The starting design is an antibody Fv directed at an ACT domain-containing protein from Gammaproteobacteria incertae sedis. Residues are numbered sequentially along each chain, not by an antibody scheme. All structures and binding outcomes here are computed, not measured.

Target: MADKLPDSDFLLDITGCGLRDSTRIAVHLPDEIGALGRLMDRVNDFGGYIATVVSPLSIDETGNRVAIIRYRSSNPESLDDHLRGLGYDLVTEELPTRH

Starting design: VH: QVQLQESGPGLVKPSETLSLTCTVSGGSDSSDNQKYGWIRQPPGKGLEWIGSIYDDGVAFYNPSLKSRVTISVDTSKNQFSLKMNSMTAADTAVYYCARLSGWYGDYSPSGFFRPVDYWGQGTLVTVSS VL: QSALTQPPSVSGAPGQRVAISCTGSSANLDAFTYVHWYQQLPRTAPKLLIYGSNQRASGVPDRFSGSQSGTSASLVITGLQPEDEADYFCQSKVRDQPITVFGTGTKVTVL

In silico complex, binder last:
């Protein structure tokens, strides 16, 4: 990688978008101290491990922040249901298409 | 140093409810993310996880025990508790309270871990008439 | 939920190497899960020995090491000492559930 500003391929690579056996979740969080840490604990309780966490400071139109977590497991299929069962508000997303 | 101490009766009659309390001392950690647990060990046998609880009250239980176990936390008293209904002789064991603290390897790329890093001394609970 | 299987006992003379296996299934031990190890000396509570499959807890001698491959994990003690005589337990989680499991336990005897 050069010292210039990262291009889009580099940013996708370091955020893990090509990782096998990974899935991405996006969660609305209240803008409160501890909210992200608790979410990370709930994801970690599920097994596997967290590969990437992105938590922009921006607040959406409802007053919430969005956290994006890339989670690795050999079979990650139920995490969304688990988090919804705990009361988390998951973002229904159409993610930007890579190419 | 964090210290954990179990308290409660050492003898319980069959069909009655076990009630244990764990008092956490020696720490001044104000984190919202503390996690605690109960683990038991029948005499001469292995360890069995009963359940875990975060200090915000979210709890998880061993499926084989879930129907008769409740774990609760009282952060104002630095305590968490175990209630186990319908005790039988098979429930005779040493009961340990535990803290699953810390982001062990907190700068490690291998992820976030919460091993049991503090154990109580254990209390023997005998179920007998 | 499935338990993690360990040999009931292993033994070695002082100075020797012993290894303890911890075997699971893809439901609780694979390339994306981790194993913790605990040492329990006679008549005492367990204590943390290895976390994250291969990291030594504070104060644990480097003769203790851990590793993981596939559905199996291993604790190795080199230079076996009399004070290592204890029970050893592995711990993991059930995949995709907040359920903790312990291994069946291994008694290490120093001859």
């Amino acid at each position: 990688m050069a010292d210039k500003l990262p291009d889009s391929d580099f940013l996708l690579d370091i955020t893990g978008c090509g990782l096998r056996d990974s899935t991405r979740i996006a969660v609305h969080l209240p803008d409160e101290i501890g909210a992200l840490g608790r979410l990370m604990d709930r994801v970690n309780d599920f097994g596997g491990y967290i590969a990437t966490v992105v938590s922009p400071l921006s607040i959406d139109e409802t007053g919430n922040r969005v956290a994006i977590i890339r989670y690795r497991s050999s079979n990650p299929e139920s995490l969304d249901d688990h988090l919804r069962g705990l009361g988390y508000d998951l973002v229904t997303e159409e993610l930007p298409t890579r190419h | 140093q964090v210290q954990l101490q179990e308290s409660g009766p050492g003898l319980v009659k069959p069909s009655e409810t076990l009630s244990l309390t764990c008092t956490v001392s020696g720490g001044s950690d104000s984190s919202d993310n503390q996690k605690y647990g109960w683990i038991r060990q029948p005499p001469g046998k292995g360890l069995e996880w009963i359940g875990s609880i975060y200090d915000d009250g979210v709890a998880f239980y061993n499926p084989s025990l879930k129907s008769r176990v409740t774990i609760s936390v009282d952060t104002s008293k630095n305590q968490f508790s175990l209630k186990m209904n319908s005790m039988t002789a098979a429930d005779t064991a040493v009961y340990y309270c535990a803290r699953l603290s810390g982001w062990y390897g907190d700068y490690s790329p291998s992820g976030f871990f919460r091993p049991v890093d503090y154990w109580g001394q254990g209390t023997l609970v005998t179920v007998s008439s | 939920q499935s338990a993690l299987t360990q040999p009931p006992s292993v033994s070695g003379a002082p100075g020797q190497r012993v290894a303890i296996s911890c075997t699971g299934s893809s439901a609780n031990l694979d390339a994306f899960t981790y194993v913790h190890w605990y040492q329990q000396l006679p008549r005492t509570a367990p204590k943390l020995l290895i976390y994250g499959s291969n990291q030594r807890a504070s104060g644990v001698p480097d003769r203790f090491s851990g590793s993981q491959s596939g559905t199996s994990a291993s604790l190795v003690i080199t230079g076996l000492q009399p004070e290592d005589e204890a029970d050893y337990f592995c711990q993991s989680k059930v995949r995709d559930q907040p359920i903790t499991v312990f291994g069946t336990g291994t008694k290490v005897t120093v001859l």

The heavy chain lies along a charged target helix bearing Arg38, Asp41, Arg42 and Asp45. The light chain covers that helix's end and the loop around target Ser74. Each variant is compared with the reference, the best design so far.

## Variant 1: CDR-H1

Heavy-chain N33T replaces an asparagine resting against target Arg38. Predicted binding drops, and the complex no longer settles into a reliable pose. The shorter, branched threonine may fit poorly where the amide sat.

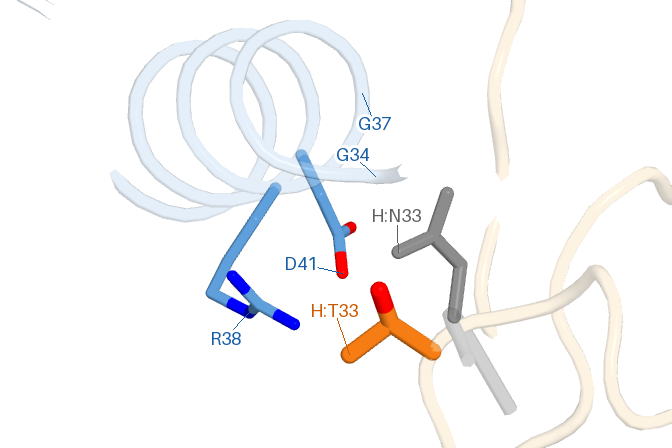
Heavy-chain N33T near target Arg38 and Asp41, with the old side chain gray, the new one orange and target residues blue. These views use one predicted model apiece and draw its polar contacts as dashes; the discussion ignores those that don't recur across predictions.

## Variant 2: CDR-L1

Light-chain F32W enlarges a residue that lies against target Arg72, Ser73 and Ser74 and shares a backbone hydrogen bond with Gly48. As far as predicted binding goes, the mutation is neutral. Tryptophan only grazes target Gly47, suggesting that the old contacts contribute little.

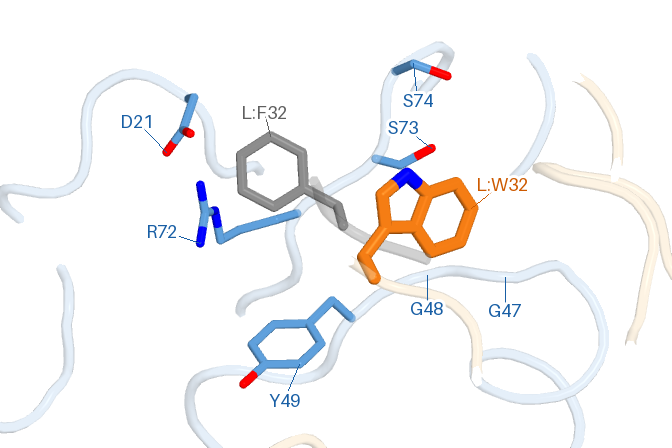
Light-chain F32W with target Gly47, Gly48 and Arg72 to Ser74.

## Variant 3: CDR-H2 and CDR-L1

Heavy-chain Y54A comes with light-chain S26R/T33S. Tyr54 spans target Asp41, Arg42 and Asp45 and hydrogen-bonds to Asp45, while neither light-chain residue has a lasting contact. The computed call is a loss, with no dependable pose. Removing the ring is the likeliest cause, though it is not tested alone.

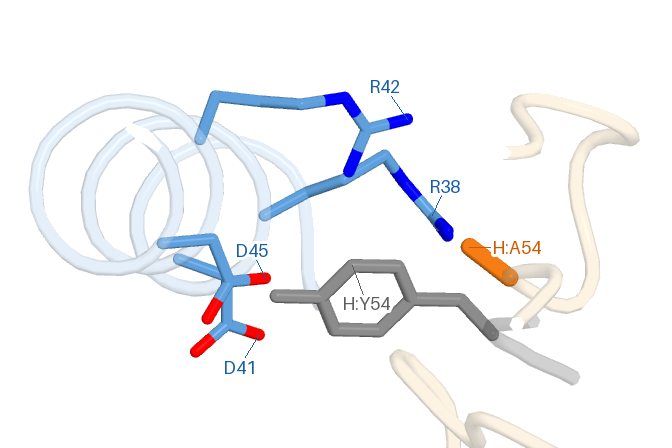
Heavy-chain Y54A with target Asp41, Arg42 and Asp45.

## Variant 4: CDR-L3

Light-chain K93R changes a lysine that touches target Asp45 and hydrogen-bonds to the Asn44 backbone. Predicted binding rises, and this variant becomes the reference.

Arginine bonds to the backbones of both residues, probably because its guanidinium can serve several carbonyls at the helix end. The pose shifts, bringing heavy-chain Phe60 onto target Phe46, while light-chain Asp96 loses its backbone bond to Phe46.

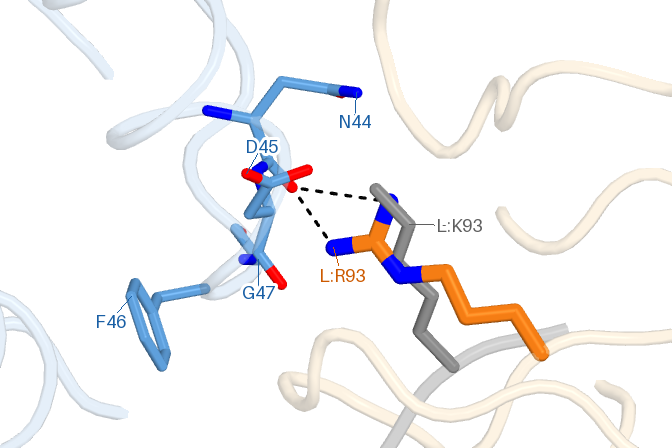
Light-chain K93R with target Asn44 to Gly47.

## Variant 5: CDR-H3

Heavy-chain Y107G removes a ring with no persistent target contact. The modelled effect on binding is neutral. Glycine makes no contact either, so the ring appears dispensable in this pose. The reference keeps Tyr107.

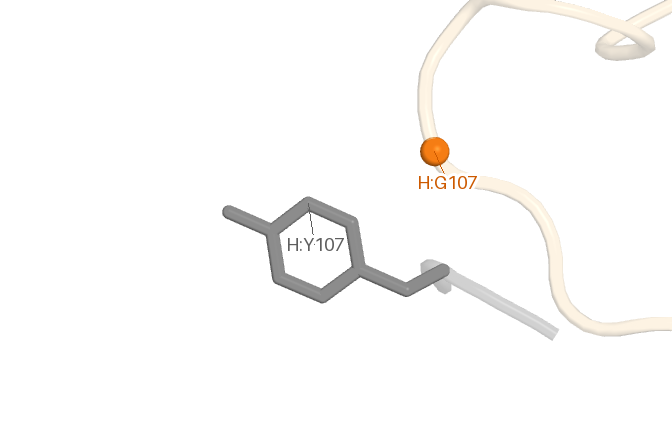
Heavy-chain Y107G, with the old binder laid onto the new pose and no target residue near enough to draw.

## Variant 6: CDR-H2

Heavy-chain Y54N/D56S/V58I changes the ring lying across the target helix, an aspartate now salt-bridged to target Arg38 and Arg42, and a valine against Arg42. The prediction is a large loss, and no credible pose emerges. Giving up aromatic packing and charge pairing together plausibly explains it, but the individual costs are unknown.

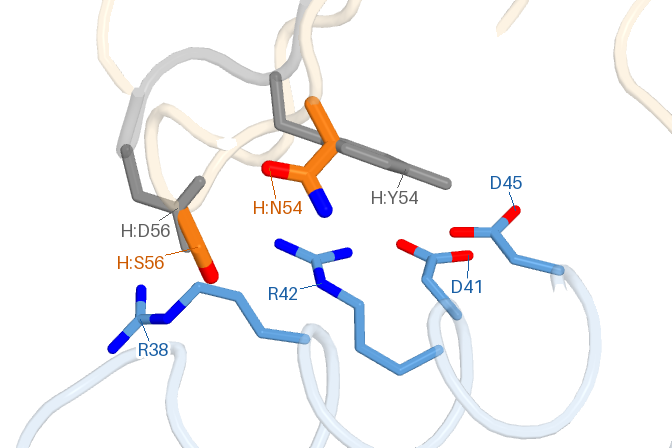
Heavy-chain Y54N/D56S laid onto the earlier pose, with target Arg38, Asp41, Arg42 and Asp45.

## Variant 7: CDR-H2, CDR-H3 and CDR-L3

Heavy-chain D56P/S110A comes with light-chain R93G. Asp56 pairs with the target arginines, Ser110 touches target Tyr49, and Arg93 bonds to the helix end. Predicted binding drops sharply, leaving the pose uncertain. Proline and glycine cannot reproduce those polar side-chain contacts, so two anchors probably go at once.

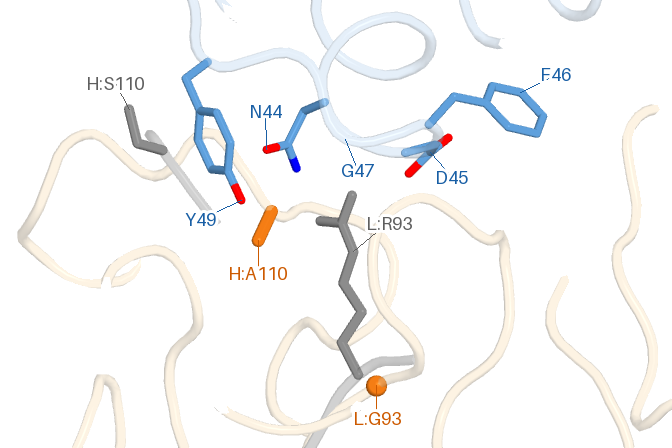
Light-chain R93G and heavy-chain S110A laid onto the earlier pose, with target Asn44 to Gly47 and Tyr49.

## Variant 8: CDR-H1

Heavy-chain N33D puts a charge on a residue that touches target Arg38 and, in this reference, hydrogen-bonds to Asp41. For predicted binding, the mutation is detrimental. The new carboxylate sits close to Asp41 and likely repels it. Since threonine also fares worse, both the shape and the neutrality of asparagine seem to matter.

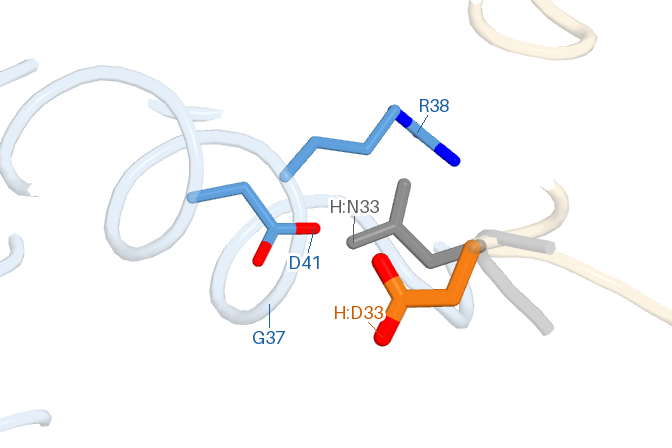
Heavy-chain N33D with target Gly37, Arg38 and Asp41.

## Variant 9: CDR-H1, CDR-H3 and CDR-L3

Heavy-chain Q34N/G111F alters two residues without stable contacts, while light-chain R93K restores lysine at the helix end. The computed call is no change, so the reference stands.

In a shifted pose, Phe111 meets target Met40, Ile50 and Val53. Lys93 bonds to the Asp45 backbone but not to Asn44, and heavy-chain Asp56 loses target Arg38. The new packing may offset these losses.

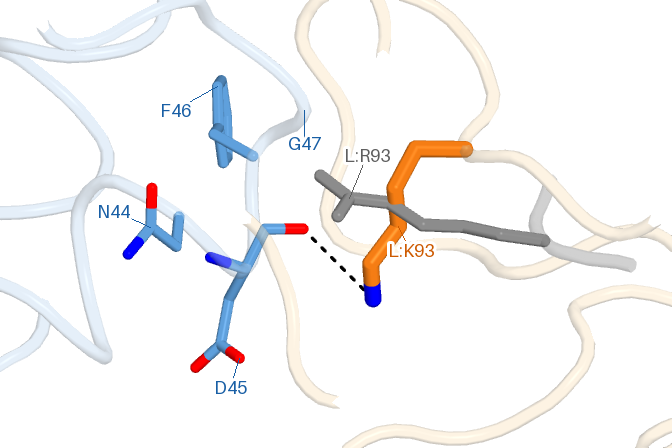
Light-chain R93K with target Asn44 to Gly47.

## Variant 10: CDR-H1, CDR-H2 and CDR-L3

Heavy-chain N33Y/D56E and light-chain R93T change the partners of target Asp41, the arginine pair and the helix end, respectively. Predicted binding falls steeply, with no trustworthy pose. Tyrosine may crowd the helix, glutamate may overreach and threonine may fall short, but these effects cannot be separated.

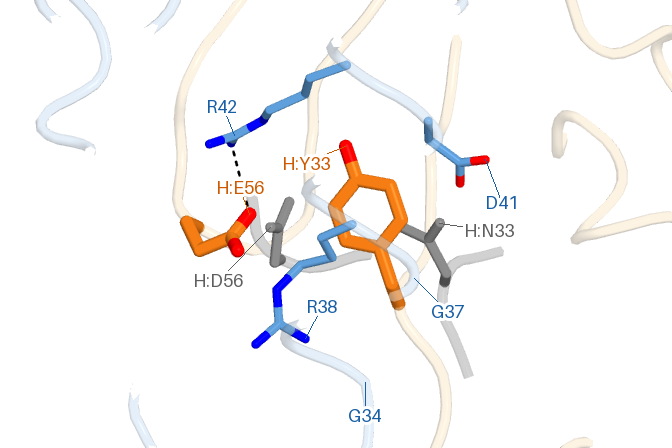
Heavy-chain N33Y/D56E with target Arg38, Asp41 and Arg42.

## Variant 11: CDR-H2, CDR-H3 and CDR-L1

Heavy-chain F60Y/P109M comes with light-chain D30G. Phe60 rests on target Phe46, Pro109 brushes Asn44 and Ile50, and Asp30 has no regular contact. The set is predicted to be beneficial, and all three mutations enter the reference.

Tyr60 keeps the Phe46 contact and adds a hydrogen bond to target Asp45, although heavy-chain Lys35 loses its salt bridge there. Met109 only skims Asn44, and Gly30 stays clear. The added hydroxyl is a plausible contributor, but no variant isolates it.

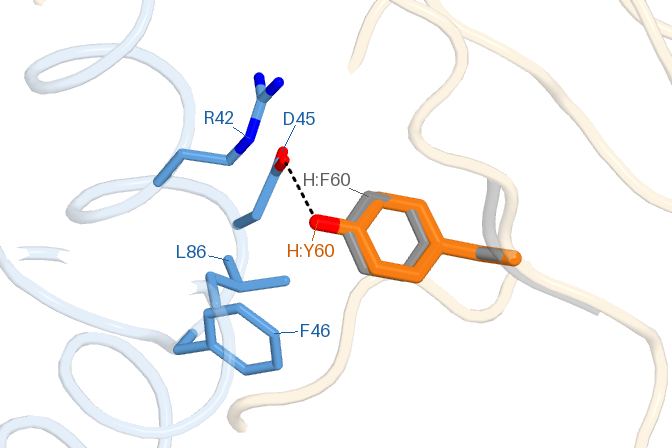
Heavy-chain F60Y with target Asp45 and Phe46.

## Variant 12: CDR-H2, CDR-H3 and CDR-L3

Heavy-chain Y54A/G111D comes with light-chain D96T. Tyr54 covers the helix, Gly111 now bonds through its backbone to target Asn44, and Asp96 touches target Gly47 and hydrogen-bonds to Ser74. The modelled result is a loss of binding.

Ala54 and Asp111 make only glancing contacts, and Thr96 keeps Gly47 without the Ser74 bond. Each position loses a hydrogen bond, which likely outweighs new CDR-H3 contacts with target Tyr49 and Ile50.

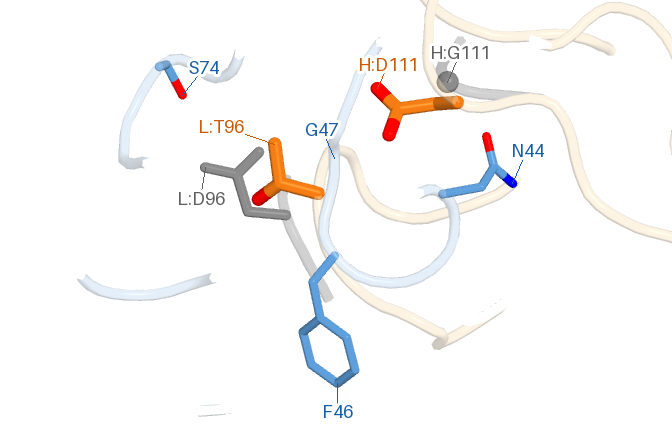
Light-chain D96T and heavy-chain G111D with target Asn44, Gly47 and Ser74.

## Variant 13: CDR-H3

Heavy-chain G102K/G111Q/F112I changes a glycine with no consistent contact and two residues whose backbones bond to target Asn44. Predicted binding rises, and the reference takes all three mutations.

Lys102 forms a salt bridge with target Asp41. Gln111 hydrogen-bonds to Asn44 and the Ile50 backbone and lies against Tyr49, while Ile112 disengages. Heavy-chain Lys35 also regains target Asp45. Better charge pairing and an amide bridging helix and strand probably share the credit.

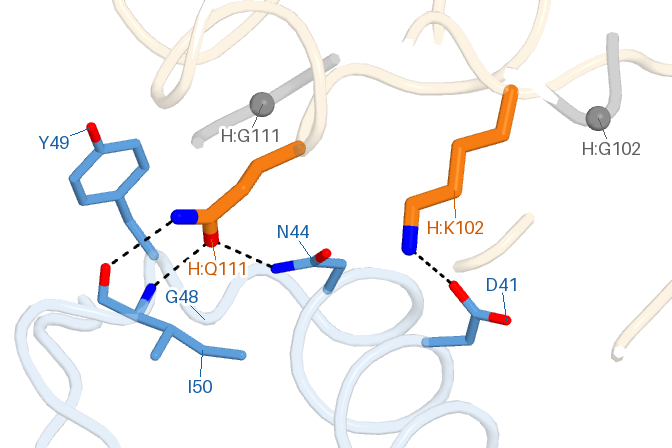
Heavy-chain G102K/G111Q with target Asp41, Asn44, Tyr49 and Ile50, with the old binder laid onto the new pose.

## Variant 14: CDR-L3

Light-chain D96F replaces the aspartate bonded to target Ser74. In the prediction, this is detrimental to binding. The ring touches Gly47 and Ser74 but offers no hydrogen bond, and heavy-chain Lys35 and Lys102 both lose their salt bridges. The added bulk may unsettle the wider interface.

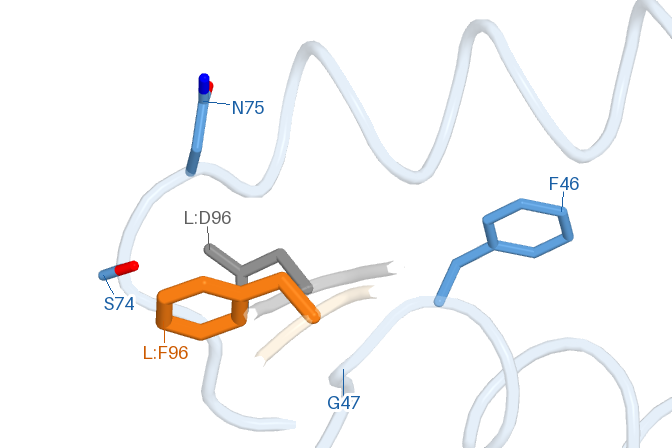
Light-chain D96F with target Gly47 and Ser74.

## Variant 15: CDR-L3

Light-chain R93Y replaces the arginine bonded to the target Asn44 backbone. The computed call is a large loss. Tyrosine finds no lasting contact, and heavy-chain Tyr54 and Tyr60 slip off target Arg42 and Phe46, respectively. A long, positively charged donor here seems to help seat both chains.

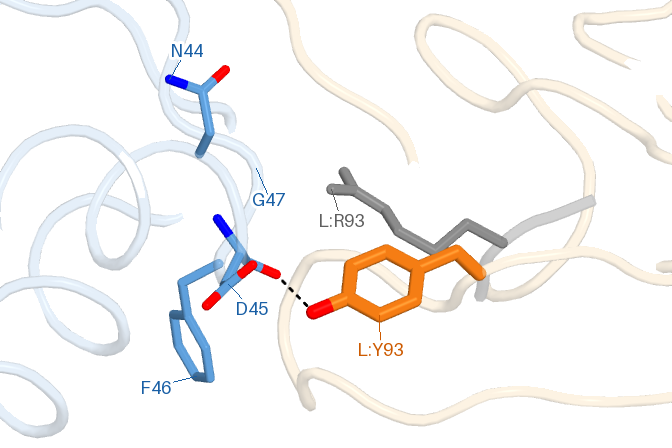
Light-chain R93Y with target Asn44 to Gly47.

## The resulting design

Variant 13 is the best overall, carrying heavy-chain F60Y/G102K/P109M/G111Q/F112I and light-chain D30G/K93R. Its predicted binding is far better than the starting design's, though confidence in the modelled interface is only moderate.

Final design: VH: QVQLQESGPGLVKPSETLSLTCTVSGGSDSSDNQKYGWIRQPPGKGLEWIGSIYDDGVAYYNPSLKSRVTISVDTSKNQFSLKMNSMTAADTAVYYCARLSKWYGDYSMSQIFRPVDYWGQGTLVTVSS VL: QSALTQPPSVSGAPGQRVAISCTGSSANLGAFTYVHWYQQLPRTAPKLLIYGSNQRASGVPDRFSGSQSGTSASLVITGLQPEDEADYFCQSRVRDQPITVFGTGTKVTVL

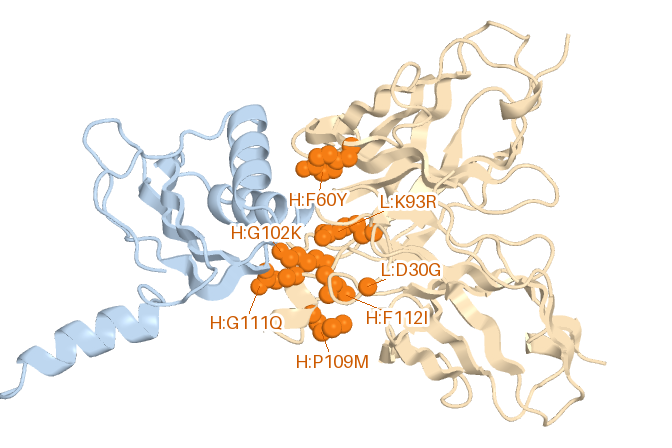
The final complex, with the target pale blue, the binder pale orange and side chains that differ from the start as orange spheres.

## What this target wants

The predictions favor a binder that matches the helix's alternating charges. Heavy-chain Asp56 meets target Arg38 and Arg42, heavy-chain Lys102 and Arg114 meet Asp41, and heavy-chain Lys35 meets Asp45. Tyrosines at heavy-chain 54 and 60 combine packing with hydrogen bonds to Asp45, and glutamine at heavy-chain 111 reaches target Asn44 and Ile50. Support for these residues comes from modelled contacts and combined mutations.

Single mutations give firmer evidence. They favor arginine at light-chain 93 for the helix-end backbone, asparagine at heavy-chain 33, and aspartate at light-chain 96 beside target Ser74. The predictions argue against an acid next to target Asp41, threonine at heavy-chain 33, and aromatic rings at light-chain 93 or 96. Every variant that removes heavy-chain Tyr54 or Asp56 also fares worse, so both are best kept.